Scientist: The target is a bacterial DUF3168 domain-containing protein: MPTTIIARLSAWLQQEAGGLGLREVRMDGREPAAHPAVVLRLVGSTGNAPLVEQELELRVLAAGARPAELLARLSELTAGIRARISYFCLQQPELRSIRWLETQYPRPAELAGGPVLAASVSRLAMTAIAASAGEVSA

The starting nanobody, numbered sequentially like the target, is: EVQLVESGGGLVQTGGSLRLSCTASGSIFSFLAMGWYRQVPGTQYELVAGILSDGDIRYEDSVKGRFTISRDNAKNTLYLQMNSLKPEDTGMYYCAGILGQPSRRSWGQGTQVTVSS

Predicted structure:
């Protein structure tokens, strides 16, 4: 399974984090300890070499006390991240396309101690020409 | 389908200037990111300047301070102002972008820039 593109995307977003005001960028695993944050997760991979499609989940997380301000901030963060991911795609010669499948905004959750956690959850499909090196493993 | 057409290339002396234009057949605001690539003969494509949908601008180190990317919303056009040109800037210049829905890379046909010593 080629996981290289999601790892490179995560590293790219970590470099971009300061300009976006992100406190944490994670590639799957533990929930972020600091907000605002981004979590990337590989959902699945399909296709046969040389053309591979990877489906990703992108979660953008923000915490705050005031719901309307929080939702506005989340919308700005999500748009900014989407633009940065698109620029990342321009930089990758092997990446043929990115498709934004949907974005959902789950109901915010209260955290212990009073702040509200809001998220946007986007599904993306990235289509790339896989390198001819290496083999695909289950 | 959004088509991109480049113009403004030509022959110029070292130290000279050129302004490249890229006109879109559809709305330039459909792009989440746009940029200028160049291909120096015998090499791979290089993204030298980009502009993101929120207006953020990026340059490769080799052109920073010399090239300026911009958009004109009224003319539906992306520009690359190239100043202090050097022979190593010689190449075919392409406008490209990533559309929002569905996201696809669109390319222009290219415009030649030649910088003589």
């Amino acid at each position: 399974m080629p996981t290289t593109i999601i790892a490179r995307l995560s590293a790219w977003l970590q470099q971009e984090a300061g300009g976006l005001g992100l406190r944490e960028v994670r590639m799957d695993g533990r929930e972020p300890a600091a907000h605002p944050a981004v979590v990337l997760r590989l959902v699945g991979s399909t296709g046969n070499a040389p053309l591979v499609e990877q489906e990703l989940e992108l979660r953008v997380l923000a915490a705050g006390a005031r719901p309307a301000e929080l939702l506005a901030r989340l919308s700005e963060l999500t748009a900014g991240i989407r633009a940065r991911i698109s620029y990342f795609c321009l930089q990758q010669p092997e990446l043929r396309s990115i498709r934004w499948l949907e974005t959902q905004y789950p109901r915010p959750a209260e955290l212990a101690g009073g702040p509200v956690l809001a998220a946007s959850v986007s599904r993306l499909a990235m289509t790339a020409i896989a390198a001819s090196a290496g083999e695909v493993s289950a | 389908e959004v088509q991109l057409v480049e113009s403004g290339g030509g022959l110029v002396q070292t130290g000279g200037s050129l302004r490249l234009s890229c006109t879109a057949s559809g709305s330039i605001f459909s792009f989440l990111a746009m940029g200028w690539y160049r291909q120096v003969p015998g090499t791979q494509y290089e993204l030298v300047a980009g502009i993101l949908s929120d207006g953020d601008i990026r340059y490769e180190d080799s052109v920073k301070g010399r090239f300026t990317i911009s958009r004109d919303n009224a003319k539906n056009t992306l520009y690359l102002q190239m100043n202090s040109l050097k022979p190593e800037d010689t190449g075919m210049y392409y406008c490209a972008g990533i559309l929002g829905q569905p996201s696809r890379r669109s390319w222009g046909q290219g415009t030649q820039v030649t910088v003589s010593s």

Colleague: All structures and binding effects here are a model's presumably reasonable guesses, not measurements.

Scientist: What do D56E and R58W in CDR2 do?

Colleague: Predicted affinity falls sharply. The binder's Asp56 and Arg58 form salt bridges with target Arg84 and Glu16, respectively, whereas the variant cannot be placed reliably. Disturbing that charge pairing may be why. The starting design remains the parent, the one being mutated.

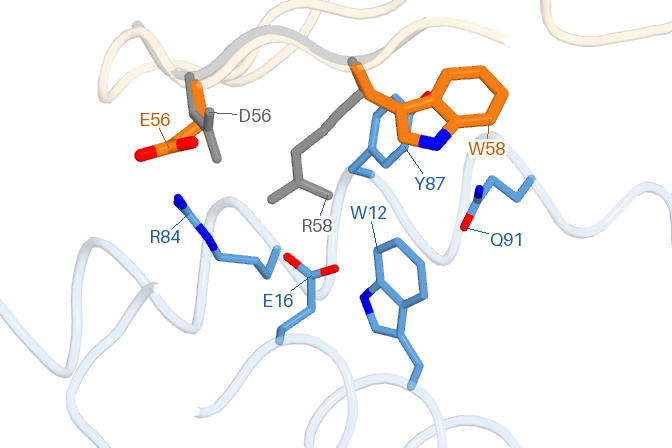
R58W and D56E overlaid on the parent's pose, with old side chains gray, new ones orange, and target residues, including Glu16 and Arg84, blue. Dashes in these pictures mark polar contacts in a single prediction; the text goes by what most predictions agree on, which may be fewer bonds.

Scientist: And L32V in CDR1 with L52N in CDR2?

Colleague: By the model, binding is much less likely. Leu32 rests against target Arg82 and Ser86, and Leu52 against Ala83, Arg84 and Tyr87. Shortening one leucine and making the other polar probably erodes this helix packing, and no convincing pose remains.

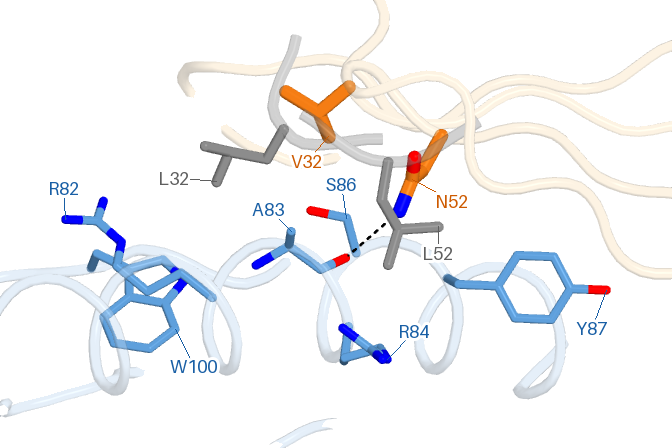
L52N and L32V near target Arg82, Arg84, Ser86 and Tyr87.

Scientist: What about A33V in CDR1 with D54E in CDR2?

Colleague: Predicted affinity falls. Val33 keeps alanine's contacts with target Ser86 and Tyr87 and adds Leu90, but Glu54 loses aspartate's salt bridge to target Arg84. Side-chain length may matter there as well as charge.

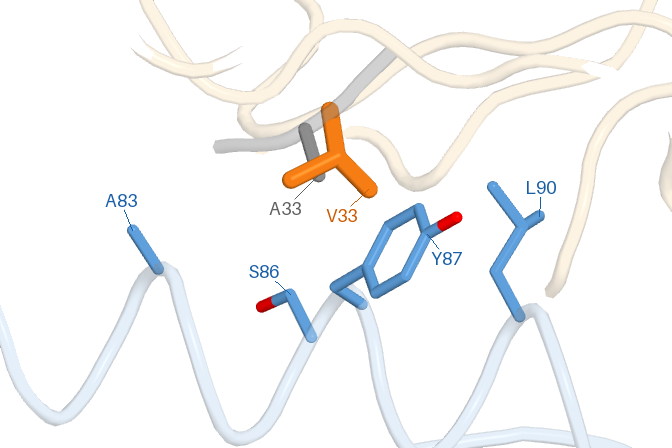
A33V beside target Ser86, Tyr87 and Leu90.

Scientist: How do G100A and R105K in CDR3 fare?

Colleague: Predicted affinity rises, and this variant becomes the parent. Lys105 keeps arginine's hydrogen bonds to the target backbone at Cys89 and Leu95 and adds one at Gln92. Ala100 only grazes target Arg82, to which glycine's backbone bonds. Lysine's compact ammonium group plausibly suits the clustered carbonyls, though neither mutation is tested alone.

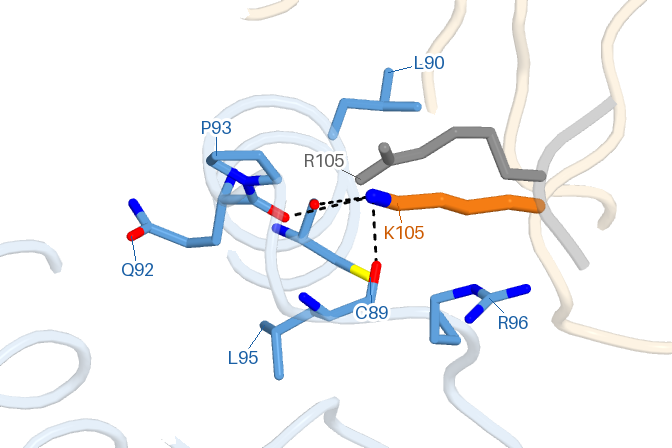
R105K with target Cys89, Gln92 and Leu95.

Scientist: What happens with G50E and D54E in CDR2?

Colleague: Modelled affinity drops steeply, with no dependable pose. Gly50 lightly touches target Tyr87, so glutamate may force a charge into a tight space, while Asp54's bridge to target Arg84 is again at risk.

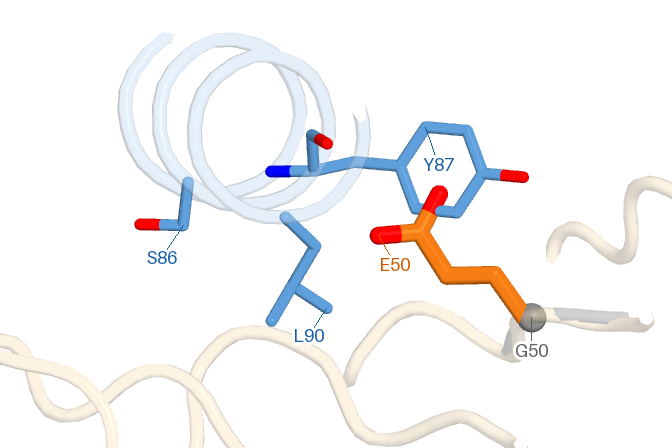
G50E overlaid on the parent's pose, near target Tyr87 and Leu90.

Scientist: And R58Y with S103N in CDR3?

Colleague: The model finds binding less likely. Tyr58 gains packing against target Trp12 but replaces the Glu16 salt bridge with a hydrogen bond. Asn103 trades serine's backbone pairing with target Ile98 for packing and a bond to the target's Trp100 backbone. Either exchange could be costly.

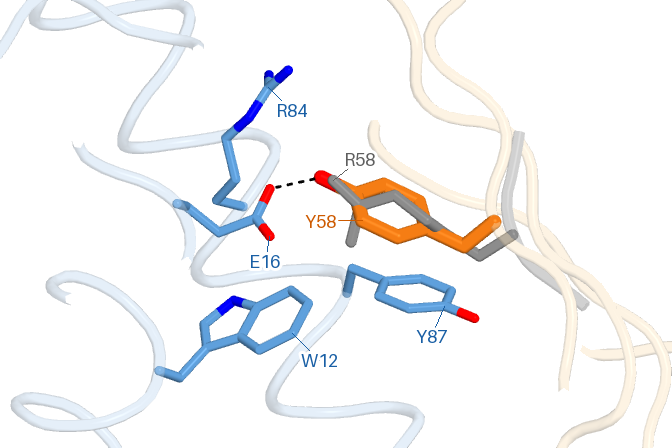
R58Y among target Trp12, Glu16 and Tyr87.

Scientist: What of F29S in CDR1 with R58K?

Colleague: Predicted affinity rises, so both mutations carry forward. Lys58 retains the salt bridge to target Glu16 and contact with Tyr87, and also reaches Trp12. Binder Ser103 gains a bond to the target's Ile98 backbone. Neither residue at position 29 makes a lasting contact, so lysine is the likelier, though unproven, contributor.

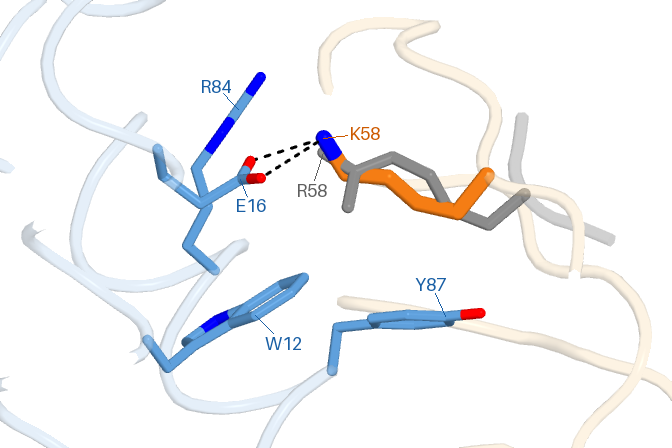
R58K among target Trp12, Glu16 and Tyr87.

Scientist: How about G50D and S103V?

Colleague: This variant is far less likely to bind, by the model, and its placement is uncertain. Aspartate may crowd target Tyr87, as suspected for glutamate, while valine lacks the hydroxyl that Ser103 offers the target's Ile98 backbone.

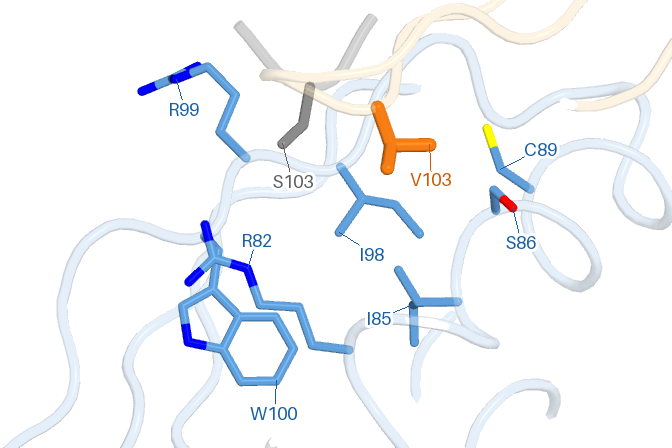
S103V near target Ile98, Arg99 and Trp100.

Scientist: Suppose CDR3 takes I98V and the reversal K105R?

Colleague: Predicted affinity barely moves, and the parent stays. Binder Val98 touches target Ser86, Cys89 and Leu90 just as isoleucine does. Arg105 here also bonds to target Gln92, which cautions against crediting lysine alone for the earlier gain.

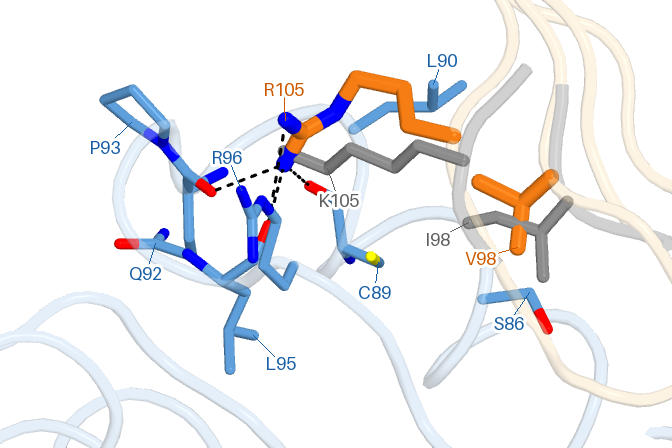
K105R and I98V beside target Cys89, Leu90 and Gln92.

Scientist: And L32I with S103F?

Colleague: Computed affinity falls. Ile32 adds contact with target Ala83, but Phe103 replaces serine's hydrogen bonds to target Ile98 with packing, and binder Lys105 loses its bonds to target Gln92 and Arg96. The extra packing apparently cannot compensate.

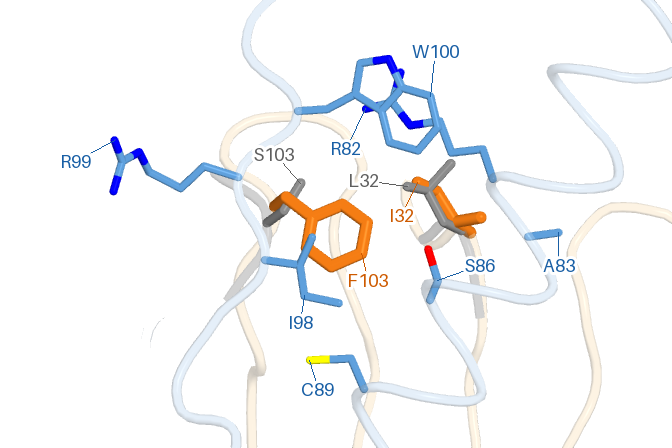
S103F and L32I near target Ala83, Ser86 and Ile98.

Scientist: What do D56A and K58H do?

Colleague: They make binding less likely, by the model. Ala56 merely brushes target Arg84, and His58 keeps lysine's packing but forms only a hydrogen bond with target Glu16. Losing both salt bridges is the probable cost.

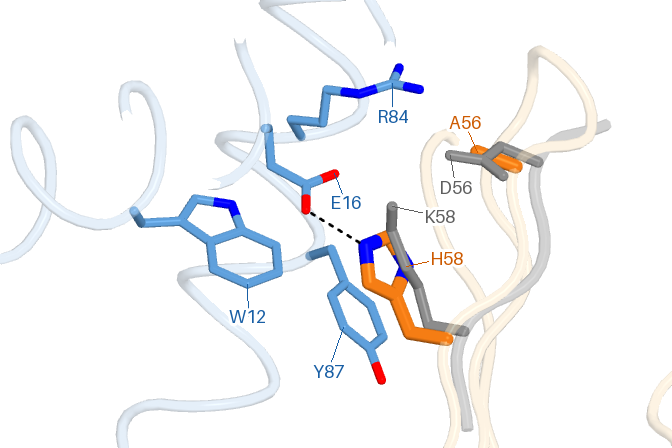
K58H and D56A with target Glu16, Arg84 and Tyr87.

Scientist: How do L32Y and L52W compare?

Colleague: Predicted affinity plunges. Both leucines lie against the target helix, whereas this variant has no reliable pose. The aromatic rings may be too bulky.

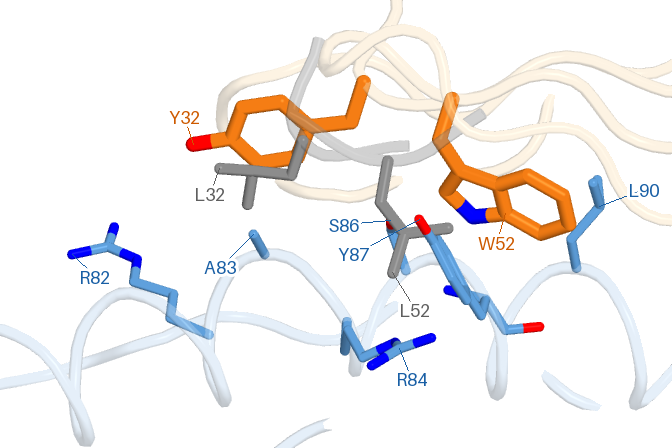
L52W and L32Y near target Arg82, Arg84 and Tyr87.

Scientist: What about I98M and P102S in CDR3?

Colleague: Binding becomes more likely, by the model, making this the parent. Met98 keeps target Ser86 and Cys89 but exchanges Leu90 for Ser97 on the strand. Ser102 skims that strand, where proline makes no stable contact. Binder Ala100 and Gln101 gain bonds to the target's Trp100 backbone, and Ser103 switches from target Ile98 to Ser97. Flexible methionine, proline's removal or both may let the loop resettle.

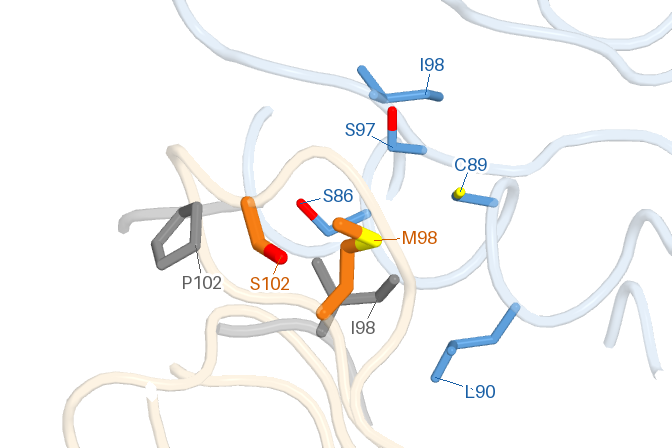
I98M and P102S with target Ser86, Cys89 and Ser97.

Scientist: And G97I with S102A, in the same loop?

Colleague: Predicted affinity declines. Ile97, like glycine, hardly meets target Leu90, and Ala102 loses serine's faint contacts. The harm may be indirect, since binder Met98 leaves target Ser97 and Ala100 stops pairing with target Trp100.

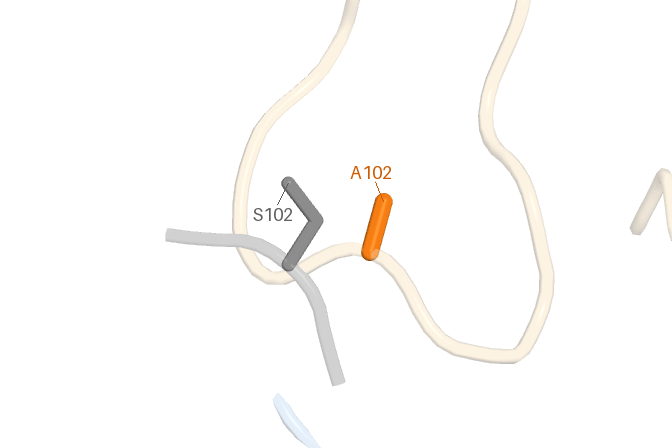
S102A, with no target residue close enough to draw.

Scientist: What follows from L52R and S102Y?

Colleague: A large fall in predicted affinity. Arg52 gives up leucine's contact with target Ala83 and puts positive charge beside target Arg84, whose bridge to binder Asp54 disappears. Repulsion is a plausible cause, although Tyr102 also loses serine's light touch on the strand.

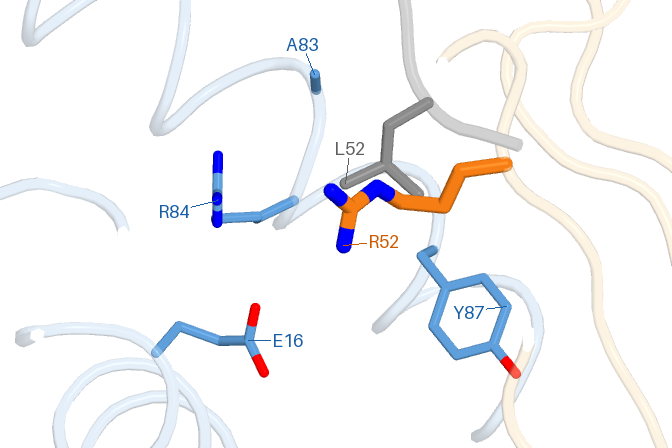
L52R beside target Ala83, Arg84 and Tyr87.

Scientist: How about L99M and S103K in CDR3?

Colleague: Modelled affinity holds about level, so neither is kept. Met99, like leucine, only grazes target Ile98. Lys103 adds packing against target Arg99 and preserves the backbone bond to Ser97, which needs no particular side chain.

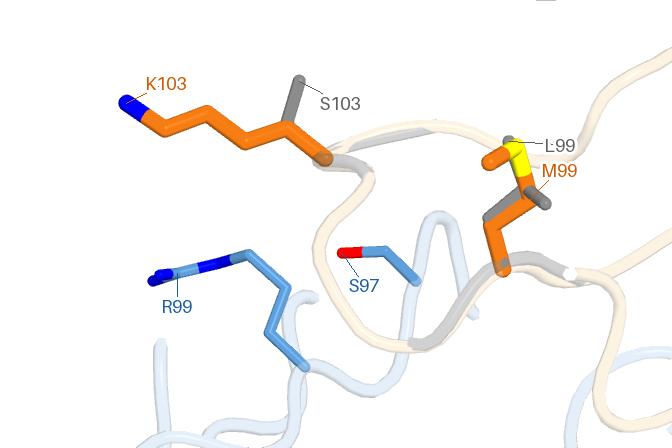
S103K and L99M near target Ser97 and Arg99.

Scientist: And G97D with R104L, also in CDR3?

Colleague: The model makes binding much less likely. Leu104 removes a like-charge pairing with target Arg96 but loses arginine's packing there. Asp97 still scarcely touches target Leu90, yet binder Ala100 and Gln101 lose their bonds to target Trp100, suggesting a displaced loop.

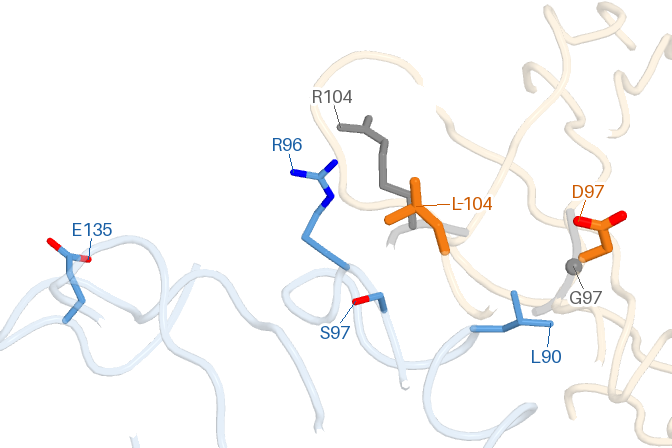
R104L and G97D with target Leu90, Arg96 and Ser97.

Scientist: What about L99I and S103R?

Colleague: Predicted affinity is essentially unchanged, and the parent stands. Ile99 remains marginal against target Ile98. Arg103 keeps the backbone bond to target Ser97 and lies against Arg99, where packing and repulsion may cancel.

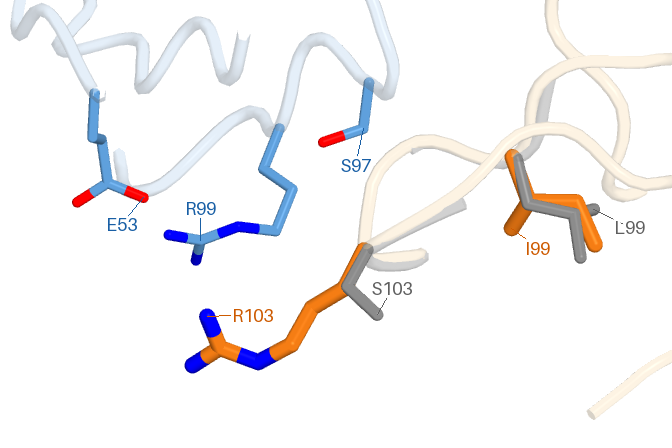
S103R and L99I near target Glu53, Ser97 and Arg99.

Scientist: Which design comes out best overall?

Colleague: The one carrying F29S, R58K, I98M, G100A, P102S and R105K, with a confidently modelled interface and predicted affinity far above the start: EVQLVESGGGLVQTGGSLRLSCTASGSISSFLAMGWYRQVPGTQYELVAGILSDGDIKYEDSVKGRFTISRDNAKNTLYLQMNSLKPEDTGMYYCAGMLAQSSRKSWGQGTQVTVSS

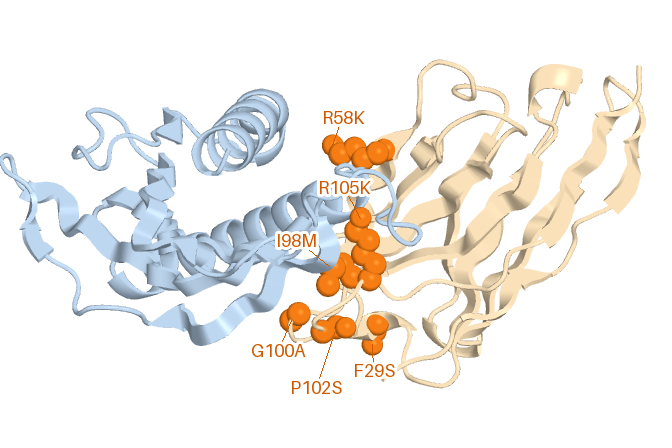
The final complex, with the target pale blue, the binder pale orange and mutated side chains as orange spheres.

Scientist: So what does this target want from a binder?

Colleague: The predictions favor hydrophobic packing along the target helix from Arg82 to Gln91. The binder supplies it through medium-sized leucines at 32 and 52, small Ala33, framework Tyr37 and Leu47, and Met98. Alongside, they favor aspartates at 54 and 56 for target Arg84, and a positive residue at 58 for target Glu16.

In CDR3, they favor hydrogen bonds along the target strand from binder positions 100, 101 and 103, plus lysine or arginine at 105 to meet the target backbone at Cys89, Gln92 and Leu95. In the final loop, 99 tolerates similar hydrophobic residues and 103 long basic ones.

Because the mutations come in pairs, individual blame is tentative. Still, the predictions argue against acids at binder position 50, polar or bulky replacements for Leu52, aromatics at 58, and larger residues in place of Gly97.